# Editing a minibinder against a DUF2020 domain-containing protein

The target is a DUF2020 domain-containing protein from Longimycelium tulufanense.

Target sequence: MASPGERPTPPDTAAATAVELPAEPKPERDGPCPYLETKFVAEANGQKVGTVKVSADKPHPTCFFTGLDGKEQLRSRVYVGDPGVARELVDQAAPVSESSKAELTGGWKGGRMPTSNGSVFAVAKDGKAVVITSNQETTFKAQRIAQKVIAKLGL

Starting binder sequence: QPDDSPEELLELFLEYSGVEPNERELRAFFRSFLRALGLSDEEVARLVSSMSVAEILRFMREWYRRRRQ

Predicted structure:
């Protein structure tokens, strides 16, 4: 008569690392970004864009926007797949211990924070994640870009 | 680095600040806003460090109101 009402905490606490994360995206070919217009990014992030590269990821590539000085201004990563992976990608980009809460209409939740090189805005919903990394200090620019990504892709 | 217009920054603030912004996020935003107004890095640092959250919000509200007239 051992444990009638006890629910163990999920037995997977020690196995929380069982979720296999996708490889970090790499710039592999020239743009344009299929879901973010270069003019929009330049206006929203407040800088002229020089080069756009995209990764090979499916269904949506990561887009890399580089300024005229050759430095990265903005990176937009979109994941569609496993809900646990989506949450982990957000948590890696904006760790709970270091970030403020981020939310977008439609049930998107995650984190936002300044970084040493600018800021990050990262949100997930179900098996989808959008992670925007910007060289701009305010997270509001990254937030606007995240909203545009979600709208363009019908996420 | 090119700056946004202060009008565009305030439109972003109004559109996306419906969640309670923490003080760190508000101060990061205010630095961007002051730079868009043309203030030097030294002036921006001084104002951001010396102003309370309430003073920052009042400053931006009054600036926006003047622009509308």
């Amino acid at each position: 008569m051992a444990s009638p009402g006890e629910r163990p905490t999920p037995p997977d606490t020690a196995a929380a690392t069982a979720v296999e994360l996708p490889a970090e995206p790499k710039p592999e070919r020239d743009g344009p970004c299929p879901y973010l217009e270069t003019k929009f990014v330049a206006e929203a992030n407040g800088q002229k864009v020089g080069t756009v590269k995209v990764s090979a990821d499916k269904p949506h590539p990561t887009c890399f926007f580089t300024g005229l000085d050759g430095k990265e201004q903005l990176r937009s990563r979109v994941y569609v797949g496993d809900p646990g992976v989506a949450r982990e990608l957000v948590d890696q980009a904006a760790p709970v211990s270091e970030s403020s809460k981020a939310e977008l209409t439609g049930g998107w939740k995650g984190g936002r924070m300044p970084t040493s090189n600018g800021s990050v805005f990262a949100v997930a919903k179900d098996g989808k994640a959008v992670v925007i990394t910007s060289n701009q200090e305010t997270t509001f620019k990254a937030q606007r870009i995240a909203q545009k990504v979600i709208a363009k892709l019908g996420l | 680095q090119p700056d946004d217009s202060p009008e565009e920054l305030l439109e972003l603030f109004l559109e996306y600040s419906g969640v309670e912004p923490n003080e760190r996020e508000l101060r990061a935003f205010f630095r961007s806003f002051l730079r868009a107004l043309g203030l030097s890095d030294e002036e921006v640092a001084r104002l951001v460090s010396s102003m309370s959250v309430a003073e920052i919000l009042r400053f931006m509200r009054e600036w926006y109101r003047r622009r509308r007239q």

All structures and outcomes here are predictions, with no measurement of affinity behind them.

## Step 1: F13→L + Y16→V + E25→Y + F29→N

With F13→L + Y16→V + E25→Y + F29→N, the binder ranks lower than the starting design, which remains the reference. The edits remove aromatic rings from its first two helices and replace an acid with tyrosine. Neither design has a reliable placement on the target, so contacts cannot explain the decline.

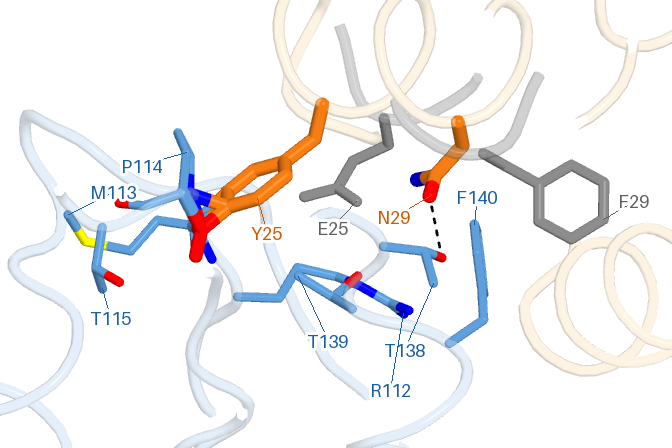
Binder edits E25→Y + F29→N near target R112, P114, T139 and F140, with old side chains gray, new ones orange and target residues blue. Dashes in these pictures mark polar contacts in a single prediction; some don't hold up in repeat predictions, and the text doesn't count them.

## Step 2: D4→Y + F13→V

D4→Y + F13→V is expected to reduce affinity and is set aside. The binder's N-terminal loop trades a charge for a ring, while helix 1 takes a small, branched residue that is less suited to helices. The binding mode stays uncertain.

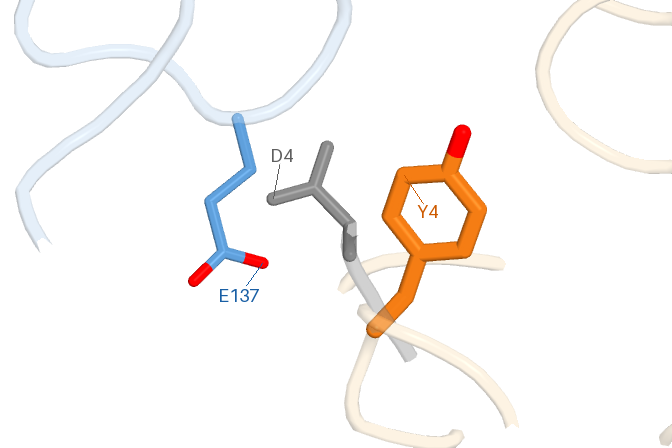
Binder edit D4→Y near target E137, with the old binder laid onto the new pose.

## Step 3: F29→Y + R31→K

Predicted affinity is lower with F29→Y + R31→K, and the reference stands. Both edits are conservative, adding a hydroxyl and preserving a positive charge in binder helix 2. There are still no dependable contacts to interpret.

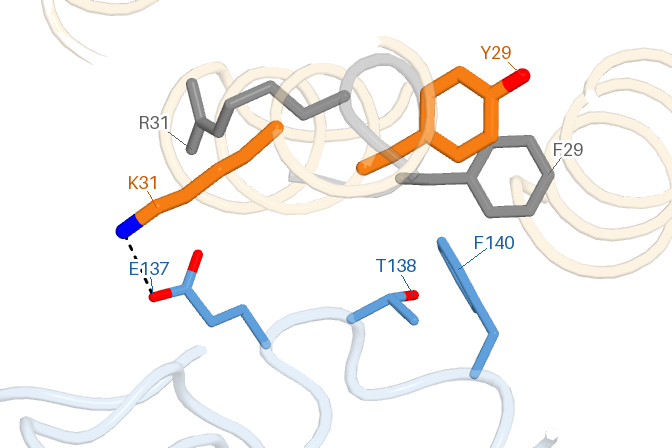
Binder edits F29→Y + R31→K beside target E137, T138 and F140.

## Step 4: E25→K + R35→P

The E25→K + R35→P variant ranks lower and is dropped. It reverses a charge in binder helix 2 and introduces proline, which cannot donate a backbone hydrogen bond. Helix distortion is a possible cause, but the complex remains too uncertain to tell.

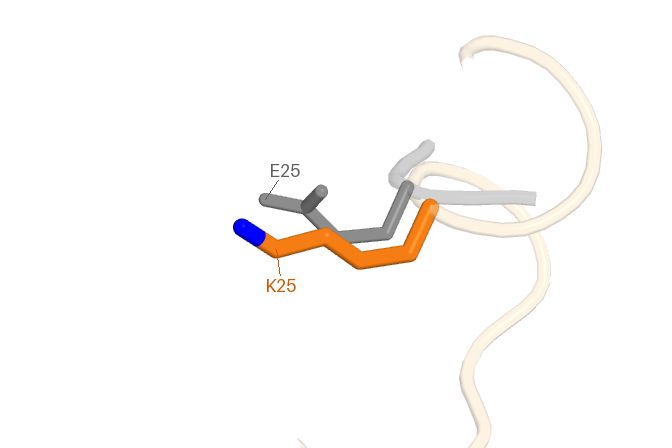
Binder edit E25→K, with the old binder laid onto the new pose and no target residue close enough to draw.

## Step 5: D4→T + P21→L

D4→T + P21→L is expected to enhance affinity and becomes the reference. The binder now has a well-defined position. Its T4 rests against target K141 and hydrogen-bonds to it, while its L21, in the loop before helix 2, lies against target R112 and F140.

Threonine offers both a hydroxyl and a methyl group to lysine's polar tip and nonpolar stem. Leucine suits an aromatic ring and the hydrocarbon part of arginine. Either edit could account for the gain.

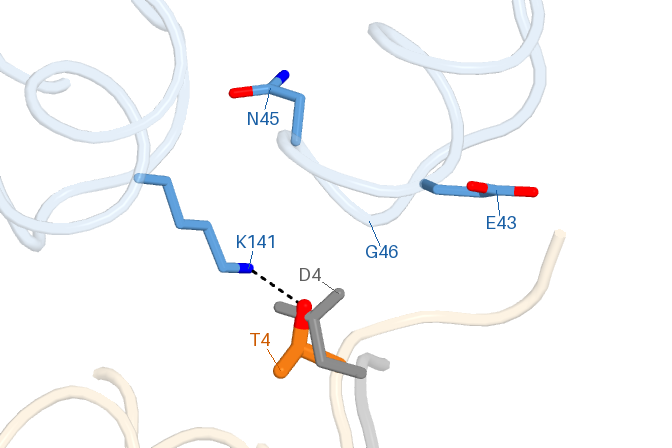
Binder edit D4→T among target E43, N45, G46 and K141.

## Step 6: L12→Q + R35→K

Predicted affinity is much lower with L12→Q + R35→K, so neither edit is kept. In the reference, binder L12 only grazes target F140, and binder R35 forms a salt bridge with target E137. The variant can no longer be placed reliably. Glutamine may weaken the binder's own hydrophobic packing, or lysine may fail to reproduce arginine's reach and hydrogen-bond geometry.

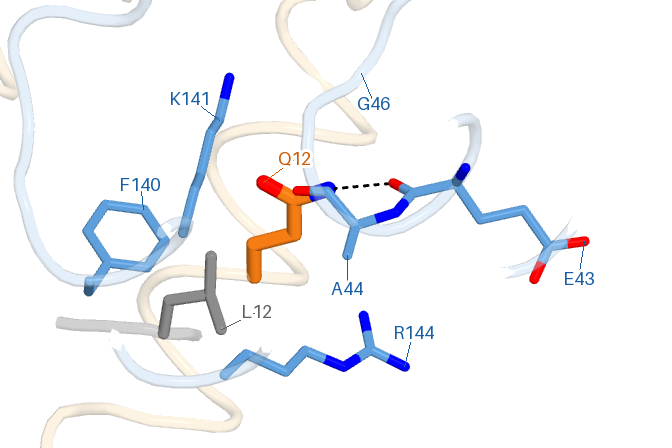
Binder edit L12→Q near target F140, K141 and R144.

## Step 7: D3→R + T4→P + N22→D + Y64→R

D3→R + T4→P + N22→D + Y64→R ranks far lower and is discarded, its binding mode unresolved. Proline removes the hydroxyl from binder T4, the hydrogen-bond partner of target K141. Aspartate puts a charge on binder position 22, where asparagine hydrogen-bonds to target S100 through both backbone and side chain.

Binder D3 merely brushes target G46 and Q47, and binder Y64 has no lasting contact, though it could support the fold. No single edit can be blamed.

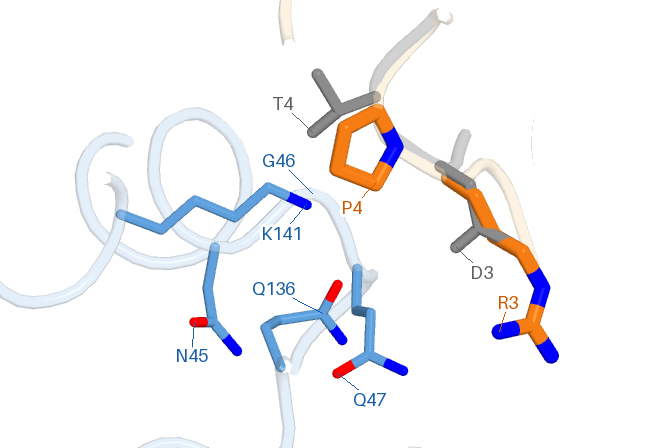
Binder edits T4→P + D3→R near target G46, Q47 and K141, with the variant laid onto the earlier pose.

## Step 8: F13→Q

F13→Q leaves predicted affinity about the same, and the reference is retained. Glutamine in binder helix 1 meets target F140, as phenylalanine does. Nearby, binder E15 gains a salt bridge with target R144, binder Y16 settles against target Q147, and binder V19 reaches target F140. These additions bring no net benefit, but an aromatic ring at position 13 appears dispensable.

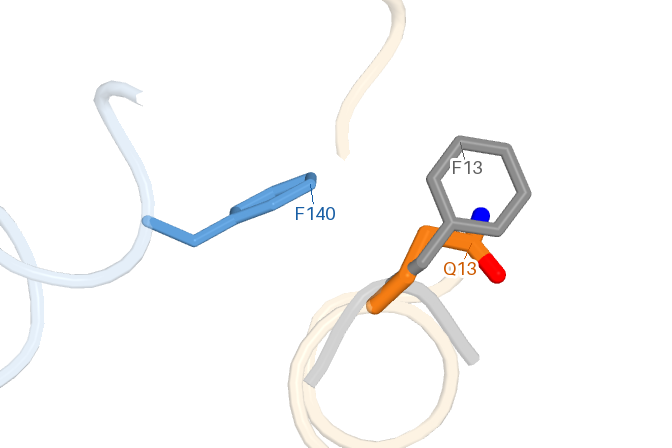
Binder edit F13→Q beside target F140.

## Step 9: P2→H + T4→E

P2→H + T4→E is expected to reduce affinity and is not carried forward. Binder P2 lightly contacts target G46 and Q47, and binder T4 engages target K141. Glutamate might seem a natural partner for lysine, yet the variant has no dependable placement. The site may prefer a compact neutral residue, or the loop may need proline's rigidity.

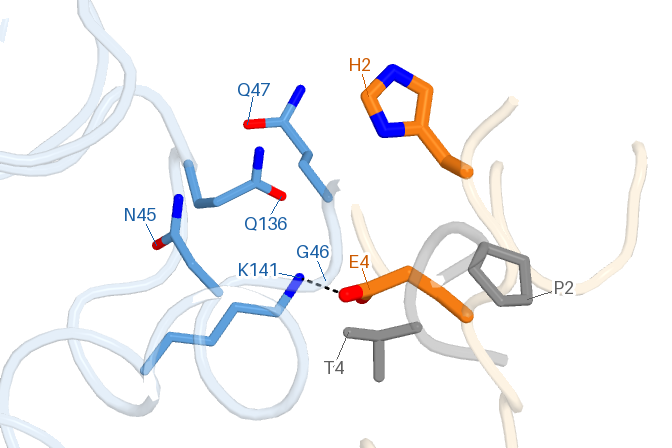
Binder edits T4→E + P2→H near target G46, Q47 and K141.

## Step 10: E25→A + R31→A

With E25→A + R31→A, predicted affinity is far lower, and the reference stays. Binder E25 lies across target R112, P114 and T139 and forms a salt bridge with that arginine. Binder R31 both leans on target E137 and pairs with its charge. Alanine supplies neither the charges nor the reach, which plausibly explains why the pose becomes uncertain.

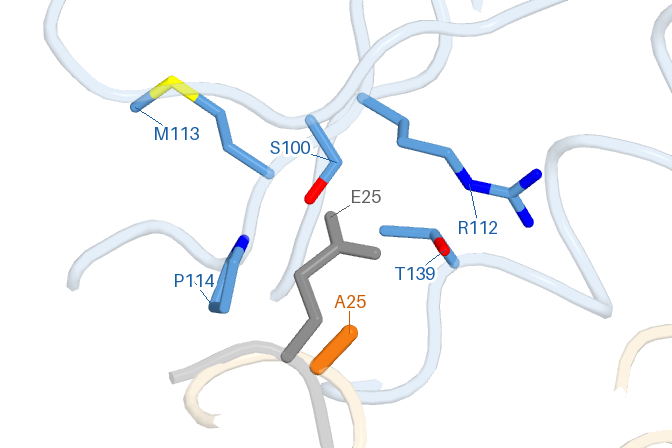
Binder edit E25→A near target R112, P114 and T139, with the variant laid onto the earlier pose.

## Step 11: D3→F + S32→A

The binder ranks lower with D3→F + S32→A, and both edits are dropped. Binder D3 sits at the fringe of target G46 and Q47, while binder S32 in helix 2 rests against target T138. The variant's contacts are unreliable. A large hydrophobic ring may suit that polar loop poorly, or the serine hydroxyl may matter.

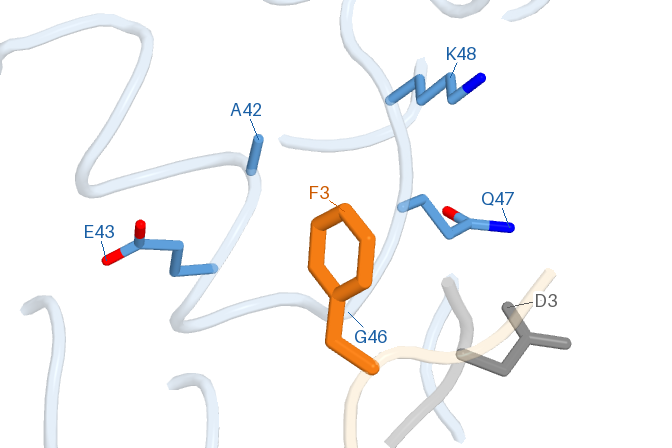
Binder edit D3→F near target G46, Q47 and K48.

## Step 12: T4→D + Y16→W + L21→W + R24→M

T4→D + Y16→W + L21→W + R24→M is expected to reduce affinity sharply and is set aside. Besides undoing the threonine at target K141, it puts bulky tryptophans in place of two neighbors of target F140. One of them, binder Y16, also lies against target Q143 and hydrogen-bonds to target Q147.

Methionine, in turn, cannot reproduce the hydrogen bonds from binder R24 to the backbone of target E98 and P114. Crowding and lost polar contacts could both contribute to the loss of a defined pose.

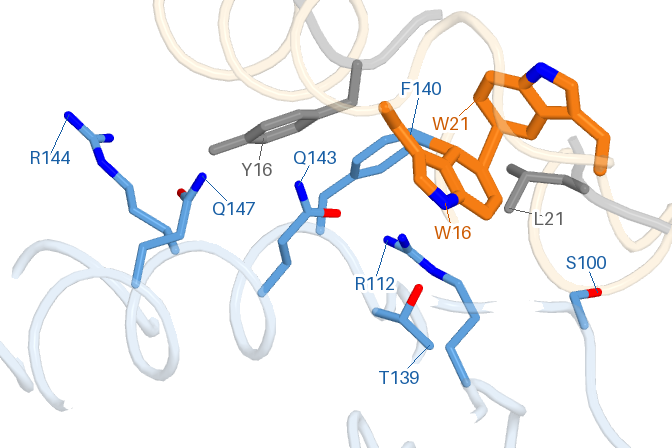
Binder edits Y16→W + L21→W near target R112, F140, Q143 and Q147.

## Step 13: E25→R + R31→K

E25→R + R31→K ranks much lower, leaving the reference unchanged and the variant without a clear binding mode. Binder position 25 now carries the same charge as its former salt-bridge partner, target R112, so repulsion is a likely factor. Lysine at binder position 31 could still pair with target E137, but its effect is not isolated.

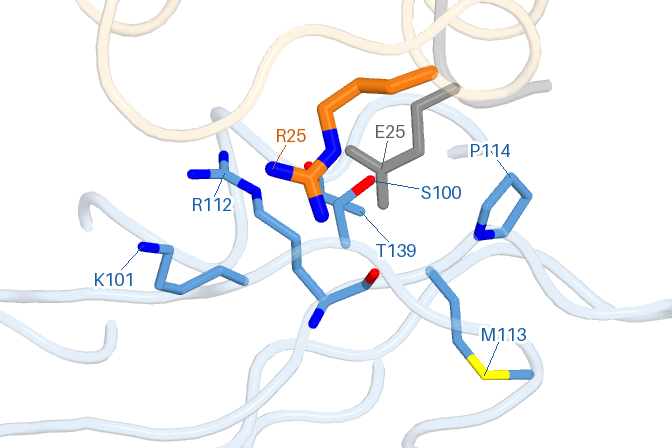
Binder edit E25→R near target K101, R112 and P114, with the variant laid onto the earlier pose.

## Step 14: F13→L

Predicted affinity is higher with F13→L, which becomes the reference. Binder L13 keeps the contact with target F140, and binder V19 joins it there. Glutamine also brings V19 into contact, without a gain, so the advantage may lie in leucine being both smaller than phenylalanine and nonpolar. The same edit belongs to the lower-ranked variant of step 1, where other edits and a different background could mask its effect.

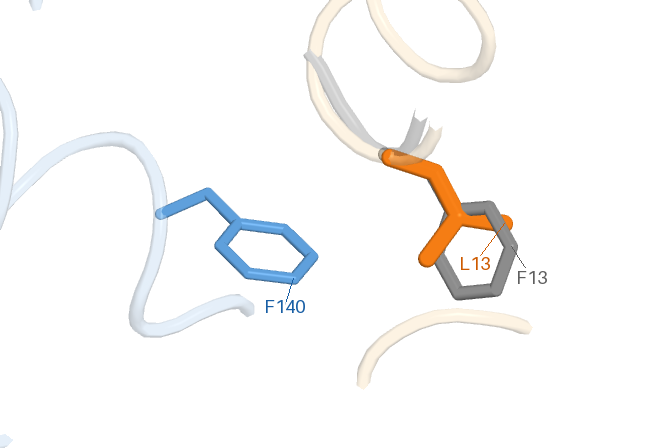
Binder edit F13→L beside target F140.

## Step 15: S49→Q

S49→Q ranks about level with the reference and is not adopted. Neither side chain at this site in binder helix 3 makes a persistent target contact, consistent with an indifferent exchange of polar residues.

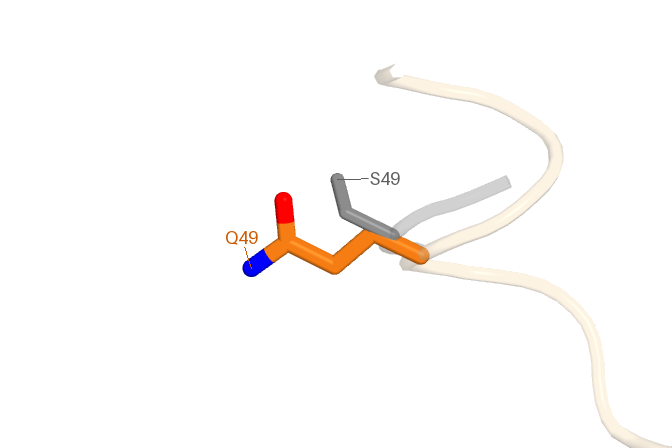
Binder edit S49→Q, with no target residue close enough to draw.

## Step 16: F29→G + S32→A

Predicted affinity is much lower for F29→G + S32→A, and the reference holds. Binder F29 covers target T138 and F140, whereas binder S32 now only skims target E137 and T138. The variant has no trustworthy placement. Glycine removes the whole ring and tends to destabilize helices, making it the likelier cause, although S32→A also appears in the decline of step 11.

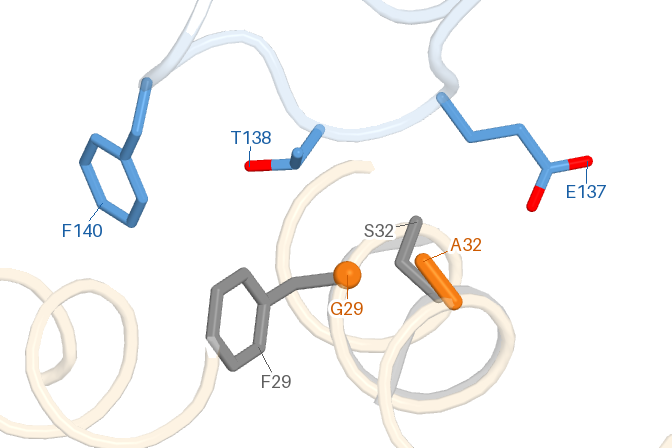
Binder edits F29→G + S32→A near target E137, T138 and F140, with the variant laid onto the earlier pose.

## Step 17: D3→E + L14→I + L26→M + D41→E

D3→E + L14→I + L26→M + D41→E is expected to enhance affinity, and all are carried into the new reference. Binder D3 grazes target G46, and the longer E3 also brushes target Q47 and Q136. The other edits, in binder helices 1, 2 and 3, make no sustained target contact before or after. Such faint changes do not explain the gain, which might arise within the binder's fold.

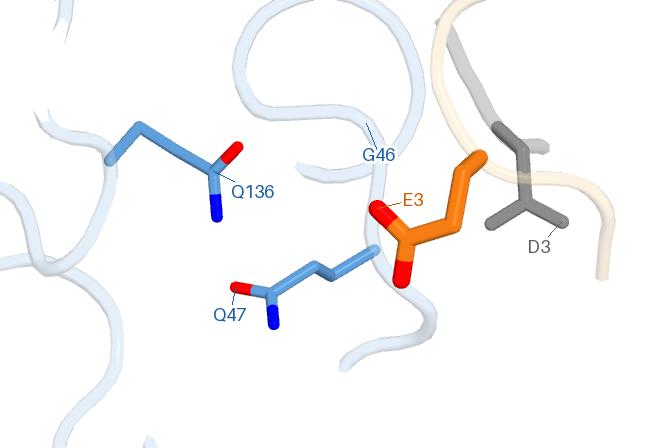
Binder edit D3→E near target G46, Q47 and Q136.

## Step 18: V19→E + R24→A

V19→E + R24→A ranks lower and is not kept. Binder V19 lies against target R112 and F140. Glutamate leaves the ring but stays against the arginine, adding a salt bridge to it and a hydrogen bond to target Q143. Binder A24 retains only a slight contact with target P114, losing arginine's packing and its hydrogen bond to the target backbone.

Elsewhere, binder P2 gains contact with target K48, and binder R31 no longer leans on target E137. The new interactions apparently fail to repay the losses.

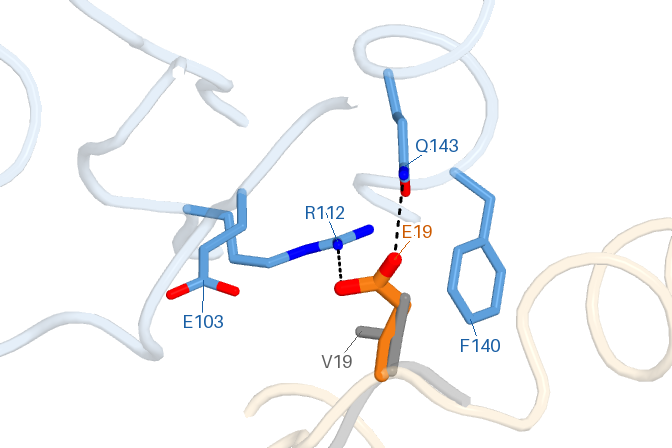
Binder edit V19→E among target R112, F140 and Q143.

## Step 19: L21→I + E23→D

Predicted affinity is higher with L21→I + E23→D, and this variant becomes the reference. Binder I21 meets target R112 and F140 just as leucine does, while neither acid at binder position 23 engages the target consistently. Binder L12 loses contact with target F140, and binder V19 with target R112.

The contacts leave the gain unexplained. Isoleucine may fit the loop better, or aspartate may stabilize the start of helix 2.

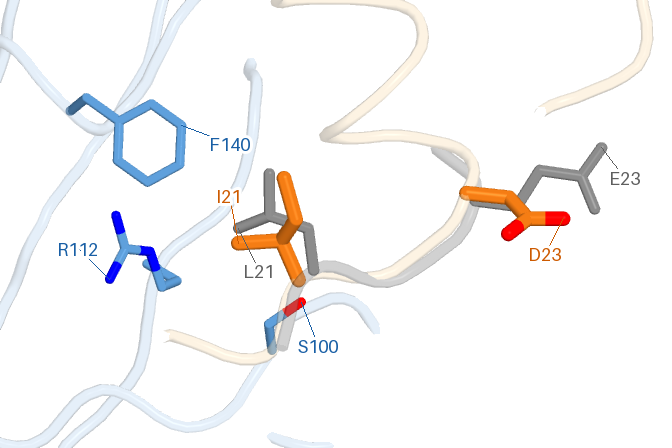
Binder edits L21→I + E23→D near target S100, R112 and F140.

## What the predictions favor

The design from step 19 is the best overall. It ranks far higher than the start and has a confidently modelled interface. Its net edits are D3→E + D4→T + F13→L + L14→I + P21→I + E23→D + L26→M + D41→E.

Final binder sequence: QPETSPEELLELLIEYSGVEINDREMRAFFRSFLRALGLSEEEVARLVSSMSVAEILRFMREWYRRRRQ

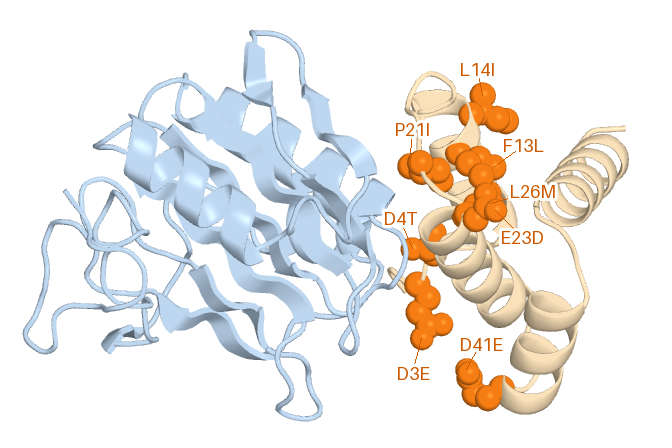
The final complex, with the target pale blue, the binder pale orange and side chains that differ from the start shown as orange spheres.

The predictions favor a hydrophobic cluster around target F140, built from binder L13, Y16, V19, I21 and F29. Medium-sized aliphatic residues suit positions 13 and 21, with rings retained at 16 and 29. The leucine preference at 13 is the only gain traced to a single edit.

Complementary charges surround this cluster: binder E25 pairs with target R112, binder E15 with target R144, and binder R31 and R35 with target E137. Hydrogen bonds join binder N22 to target S100, binder R24 to the backbone of target E98 and P114, and binder Y16 to target Q147. At the binder's N-terminus, Q1 and P2 lie against target K48, and small, neutral T4 engages target K141.

Although the evidence comes from combined edits, the predictions argue against removing or reversing the charge at binder position 25, replacing the arginines at 24, 31 and 35 even with lysine where that is tried, or putting an acid or proline at 4. They also disfavor crowding target F140 with tryptophans or stripping away its nonpolar partners, even when a new salt bridge is offered in exchange.